Engineer: The target is an alpha/beta hydrolase from Limosilactobacillus mucosae, with this sequence: MLADMTILNELSDANAILDFALHLKGVHRVYLLGHSQGGVIASLMAAYYPDVISKLVLMSPAATLIDDARLGICQGSVYDPHNISEKITVKQKTIGGFYFRTAQLLPSYDIAKHYEGPVCLIHGTDDTIVNPVASLWYNDVYKNSTLNLIPNCYHFYLDEEKRQQAIKIVCDFLTK

The starting minibinder is: MREEQDRNVSEFFREVARMLSGLREPGSVIEARRYSASLGVAFIVDTDDAVVSLSRKPGDPDVLEIRIFRKR

Predicted structure:
Amino acid sequence: MLADMTILNELSDANAILDFALHLKGVHRVYLLGHSQGGVIASLMAAYYPDVISKLVLMSPAATLIDDARLGICQGSVYDPHNISEKITVKQKTIGGFYFRTAQLLPSYDIAKHYEGPVCLIHGTDDTIVNPVASLWYNDVYKNSTLNLIPNCYHFYLDEEKRQQAIKIVCDFLTK
Amino acid sequence: MREEQDRNVSEFFREVARMLSGLREPGSVIEARRYSASLGVAFIVDTDDAVVSLSRKPGDPDVLEIRIFRKR
Repeated sequence: MLADMTILNELSDANAILDFALHLKGVHRVYLLGHSQGGVIASLMAAYYPDVISKLVLMSPAATLIDDARLGICQGSVYDPHNISEKITVKQKTIGGFYFRTAQLLPSYDIAKHYEGPVCLIHGTDDTIVNPVASLWYNDVYKNSTLNLIPNCYHFYLDEEKRQQAIKIVCDFLTK
Repeated sequence: MREEQDRNVSEFFREVARMLSGLREPGSVIEARRYSASLGVAFIVDTDDAVVSLSRKPGDPDVLEIRIFRKR
């Protein structure tokens, strides 16, 4: 439930799914892809399982969420980051205060950098949800990454031409 | 609009898995309840016989969608 969602329990969920994946028959390689907040989750999961995750793809990873939580900003809503209520309403959603408390202190890049396998970073230059600087930060900390900035592309890749361009980048990366 | 965005992300992951498998057609789908998952996370598993995509079903946070793209 969104009111109970945090980065921590999304990591726990991802871990359970990875366990399921590893029990499939005949596993050769496991690739991990993450978009937006899922990009932050994927970056952390790959760092915890560097011997398991063969390649990592981060699409518009929302690492700016940490800075926003420290500033008391979420999707245009403002709250007091030093006095976080049990629940905070963001637009038409209610998010638990624990999400913001745990996001404020998440050492995202310090953990992410421990993944040394191949990383593909993709970000639209016109992303108004997550500043492309988040992908520049990831590219700076990873030892083996490629940054792919897509001109005139937004956060959700809804434009069919840009979507197909991004898909091609990812598929070429994964098949190398 | 939000539903379109969620569906588009899930379709992105599925298309990647499909292309890795070499198939042109949609894969088989299995739904597993009791696995909460972040919408924006997918595992793509390369196996002997198939490429398997594991991601959240759009619109249902308690359902893991397992899509199997058999290799030729």

Analyst: All structures and binding changes here are computed predictions, not measurements.

Engineer: The first design changes binder E to Y at position 11, F to L at 43 and L to R at 54. Helix residue E11 grazes target R163. On the strands, F43 contacts target A14, I17, L18 and L32, and L54 contacts target I17, F20 and A21. What happens?

Analyst: Predicted affinity falls sharply. Y11 rests against target R163, but L43 trades target A14 and L32 for V30, and R54 keeps only I17. Lost hydrophobic packing is a likely cause, though no substitution is isolated.

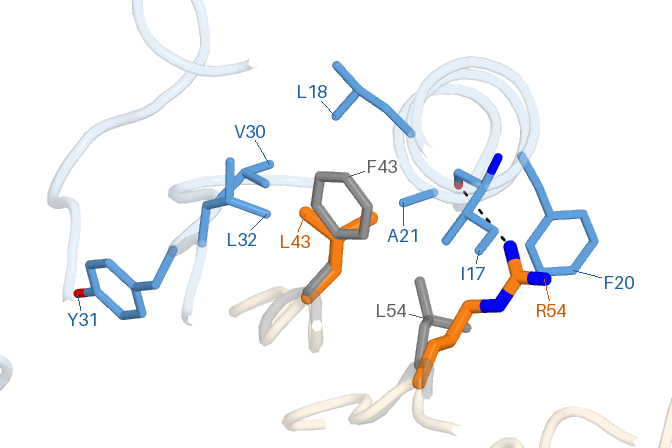
F to L at 43 and L to R at 54 near target I17, L18 and F20, with old side chains gray, new ones orange and target residues blue. Only one of the repeated predictions is pictured each time, with dashes for its possible hydrogen bonds; the description keeps to bonds found in a majority of the models.

Engineer: What about S to K at 38, F to Y at 43 and I to K at 44? Loop residue S38 touches target E10, F43 fills its hydrophobic patch, and I44 lies against target Y31 and L33.

Analyst: This design is predicted to bind far more weakly. K38 hardly reaches E10, Y43 hydrogen-bonds to the target's A14 backbone, and K44 keeps its backbone bond to Y31 but loses L33. Polar groups probably suit this greasy surface poorly.

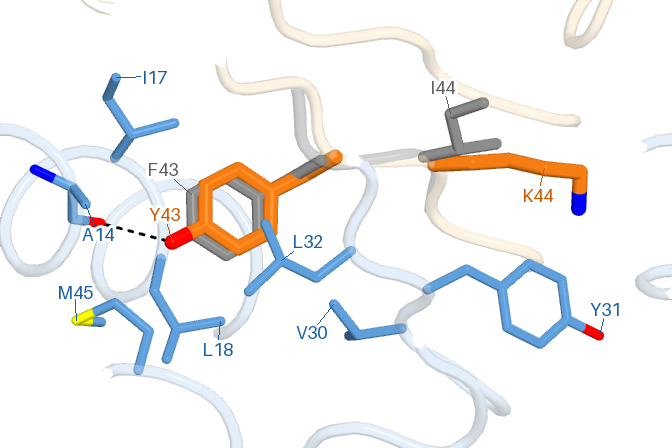
F to Y at 43 and I to K at 44, near target A14, Y31 and L32.

Engineer: And F to K at position 43 alone, replacing the ring against target A14, I17, L18 and L32?

Analyst: It comes out far behind in the prediction. Lysine still reaches I17, L18 and L32 and hydrogen-bonds to the A14 backbone, but that apparently cannot repay losing the ring and burying a charge.

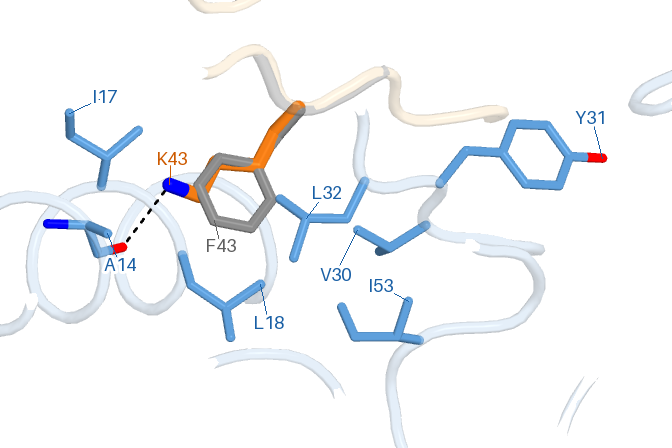
F to K at 43, among target A14, I17, L18 and L32.

Engineer: Next is A to L at position 37, where the binder's loop just brushes target D13 and I17.

Analyst: Predicted affinity rises, and this design becomes the parent. Leucine settles against target A14 and I17, probably covering hydrophobic surface that alanine is too short to reach.

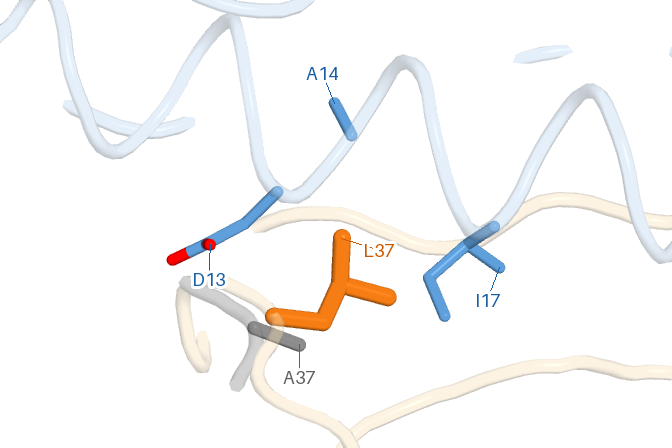
A to L at 37, beside target D13, A14 and I17.

Engineer: How about N to H at position 8? This helix residue touches target L158 and hydrogen-bonds to target R163 and the F156 and Y157 backbone.

Analyst: Predicted affinity is about unchanged, so the parent stays. Histidine keeps L158 and has a backbone hydrogen bond to R163, but loses the bonds to F156 and Y157, suggesting those are dispensable.

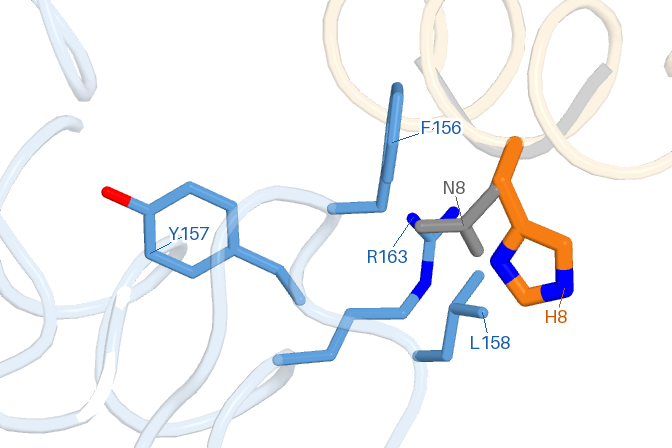
N to H at 8, near target F156, Y157, L158 and R163.

Engineer: Now take S to A at 38, A to K at 42 and L to T at 54. S38 skims target E10 and G38, A42 pairs its backbone with target L33, and L54 covers target I17, F20 and A21.

Analyst: By the model, it is much less likely to bind. A38 still skims E10 and K42 keeps the pairing, while T54 loses F20 and A21. Arginine there loses the same contacts, so they may matter, though neither design isolates them.

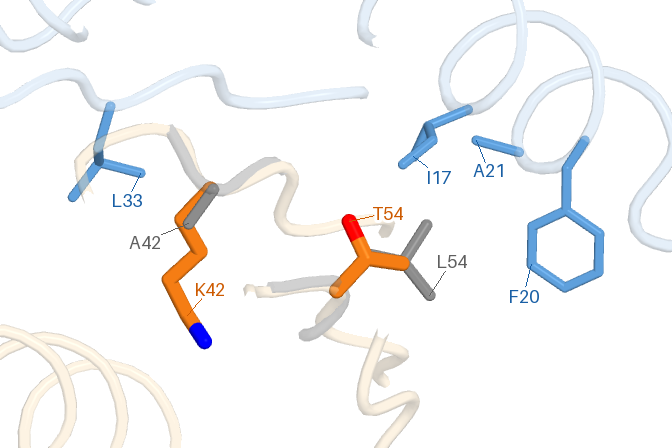
L to T at 54 and A to K at 42, with target I17, F20, A21 and L33.

Engineer: What of Q to H at 5, F to Y at 12 and V to R at 41? In the helix, Q5 meets target F156, and F12 meets target M59, A166, I167 and V170. Strand residue V41 touches target G38 and I41.

Analyst: Predicted affinity drops steeply. H5 adds target L158, and Y12 adds hydrogen bonds to the A166 and I167 backbone. R41 leaves its old partners for target A14, L32 and a salt bridge with D13, while binder L37 loses A14. The disrupted packing may outweigh the new polar bonds.

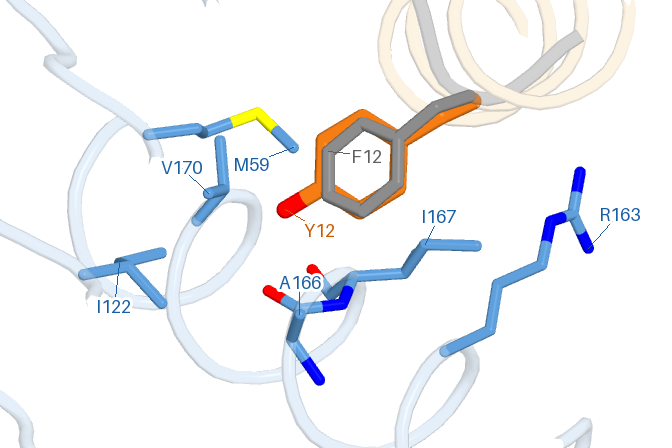
F to Y at 12, among target M59, A166, I167 and V170.

Engineer: Then E to P at 15, L to V at 20 and A to S at 42? Helix residue E15 touches target I167, L20 touches target Y31 and L174, and A42 pairs with target L33.

Analyst: The design is inferior by the score. Those contacts persist, but binder N8 loses its bond to target Y157, and binder L54 loses target A21. Proline may distort the helix.

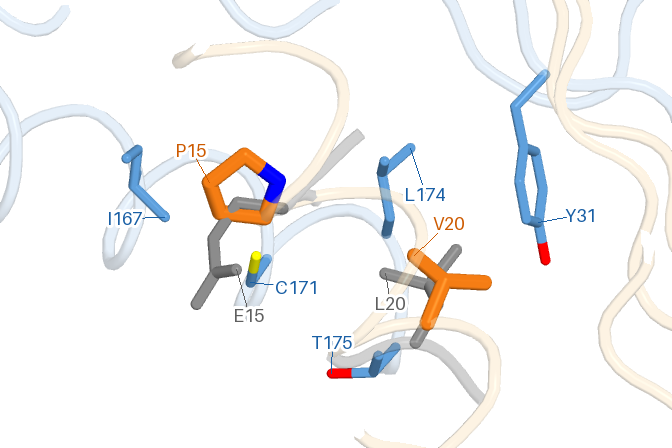
L to V at 20 and E to P at 15, near target Y31, I167 and L174.

Engineer: Consider F to L at 12, Y to S at 35 and D to E at 48. F12 contacts target M59, A166, I167 and V170. In the loops, Y35 touches target I17, and D48 hydrogen-bonds to target G26 and H28.

Analyst: It is predicted to bind more weakly. L12 trades A166 and V170 for target R163, S35 scarcely reaches I17, and E48 touches H28 without bonding to it. Removing the aromatic rings plausibly leaves gaps.

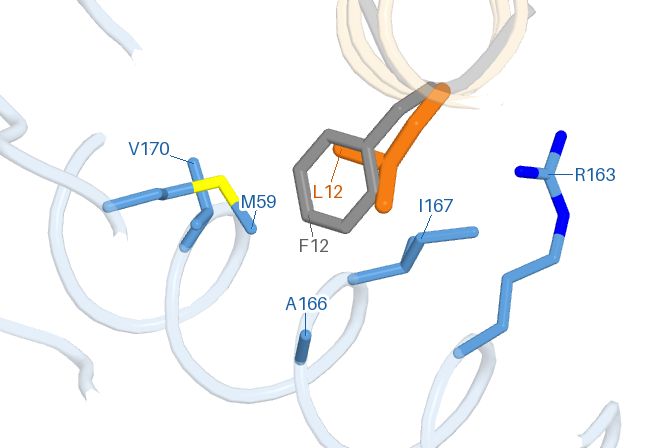
F to L at 12, with target M59, R163, A166 and V170.

Engineer: What does L to T at position 37 do, where leucine lies against target A14 and I17?

Analyst: Predicted affinity falls. Threonine only grazes those residues and target E10 and D13. Like alanine, it seems too short to pack well here.

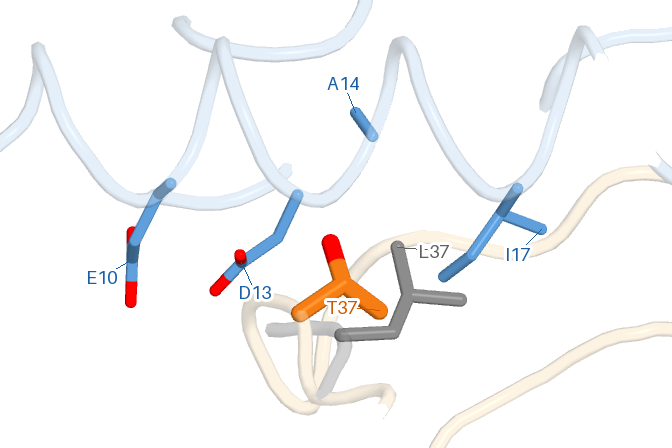
L to T at 37, beside target E10, D13, A14 and I17.

Engineer: And A to W at position 42, whose backbone pairs with target L33?

Analyst: That comes out behind in the prediction. The pairing survives and binder F13 gains target H35, so the contacts don't explain the result.

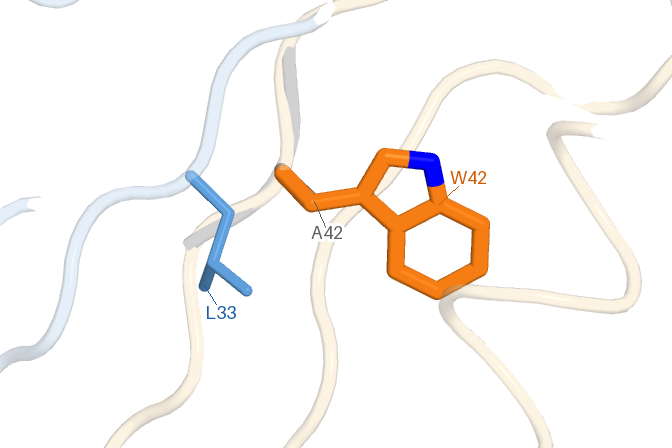
A to W at 42, next to target L33.

Engineer: How does E to D at position 11 fare, given the glancing contact with target R163?

Analyst: It is about level by the score and isn't kept. Aspartate also just brushes R163, so this position probably contributes little.

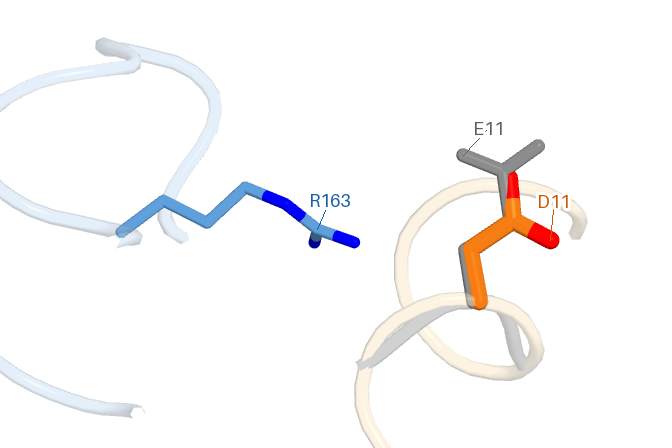
E to D at 11, near target R163.

Engineer: Next come F to L at 13, L to F at 37 and D to E at 48. Helix residue F13 contacts target L33 and M59, L37 contacts target A14 and I17, and D48 bonds to target G26 and H28.

Analyst: The model makes this design less likely to bind. L13 has no lasting target contact, F37 loses A14, and E48 loses the H28 hydrogen bond. Binder N8 also loses target Y157 and L158. Any of these could contribute.

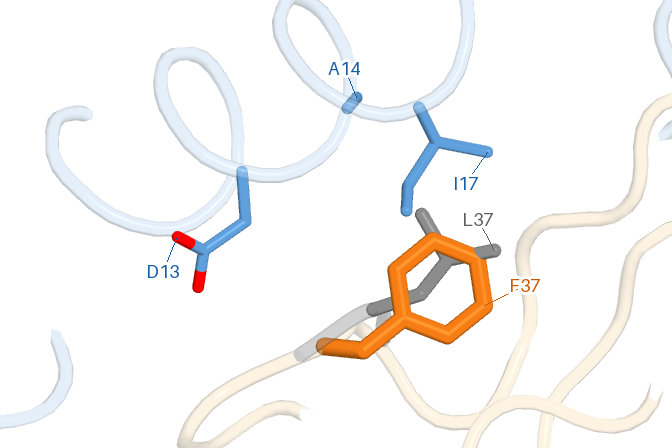
L to F at 37, beside target D13, A14 and I17.

Engineer: What about R to T at 2, M to R at 19 and S to K at 36? R2 sits near the like charge of target K93, helix residue M19 touches target C171, and loop residue S36 touches target D13.

Analyst: It is predicted to bind more tightly and becomes the parent. T2 makes no stable contact, and K36 still touches D13. R19 keeps C171, adds target I167 and hydrogen-bonds to target Q164. Binder M1 and S38 now rest against target F156 and E10, respectively. Reduced repulsion and arginine's reach may both help, but their effects can't be separated.

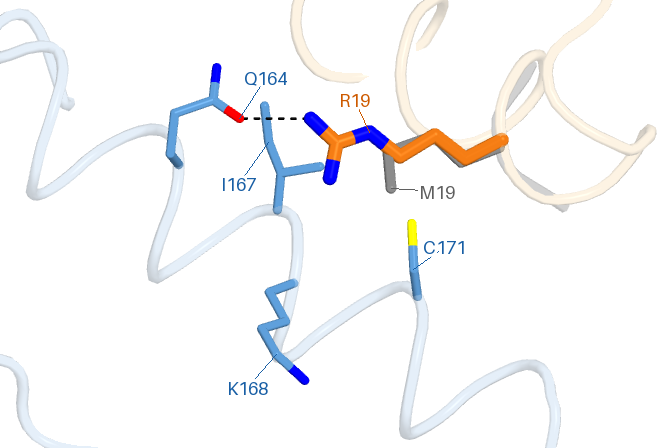
M to R at 19, with target Q164, I167 and C171.

Engineer: Now F to G at 13, V to Y at 16 and V to I at 45? F13 meets target L33 and M59, V16 meets target V170 and C171, and strand residue V45 meets target L24 and V27.

Analyst: Predicted affinity falls against the new parent. Y16 contacts target Y31, C171, L174 and T175, and I45 adds target A21 and V30. However, G13 only grazes L33, and binder L20 loses Y31 and L174. Tyrosine may displace L20, while glycine may leave a cavity and loosen the helix.

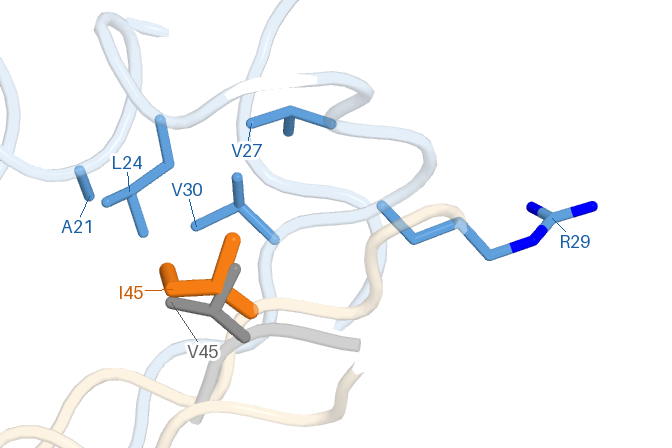
V to I at 45, among target A21, L24, V27 and V30.

Engineer: And L to Y at position 64, a strand residue against target I17?

Analyst: The prediction puts it behind the parent. Tyrosine keeps I17, while binder R33 gains target F20 and binder K36 loses target D13. These contacts offer no clear cause.

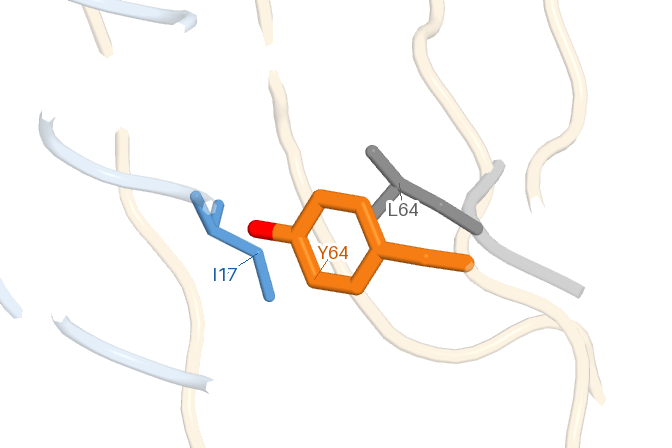
L to Y at 64, next to target I17.

Engineer: What happens with K to R at position 36, where lysine touches target D13?

Analyst: Predicted binding stays about the same, and lysine is retained. Arginine adds a salt bridge with D13, perhaps offset by the cost of shedding water.

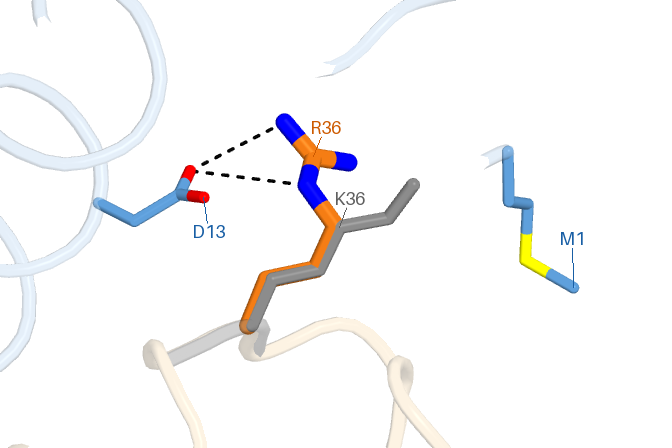
K to R at 36, near target M1 and D13.

Engineer: Which design is best overall?

Analyst: The one carrying A to L at 37, R to T at 2, M to R at 19 and S to K at 36. It is predicted to bind far more tightly than the start, with a confidently modelled interface. Its sequence is: MTEEQDRNVSEFFREVARRLSGLREPGSVIEARRYKLSLGVAFIVDTDDAVVSLSRKPGDPDVLEIRIFRKR

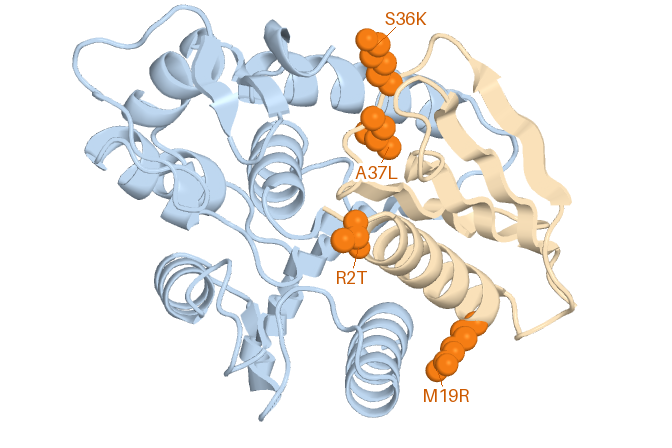
The final complex, with the target pale blue, the binder pale orange and substituted side chains as orange spheres.

Engineer: So what does this target want from a binder?

Analyst: The predictions favor a strand, within binder positions 40 to 48, that pairs with the target backbone between G26 and H35, surrounded by hydrophobic side chains. The clearest preferences are phenylalanine over lysine at 43 and leucine over alanine or threonine at 37, both against target A14 and I17. Combined substitutions suggest, less firmly, keeping binder V41, I44 and L54 nonpolar, with F12 and F13 against target M59. Binder T2, R19 and K36 are favored as a group, and positions 8, 11 and 36 tolerate some change.

The predictions argue against charges in the hydrophobic patches, tryptophan at 42, tyrosine at 64 and probably proline or glycine in the helix. An added hydrogen bond or salt bridge does not reliably raise predicted affinity, especially when it costs packing.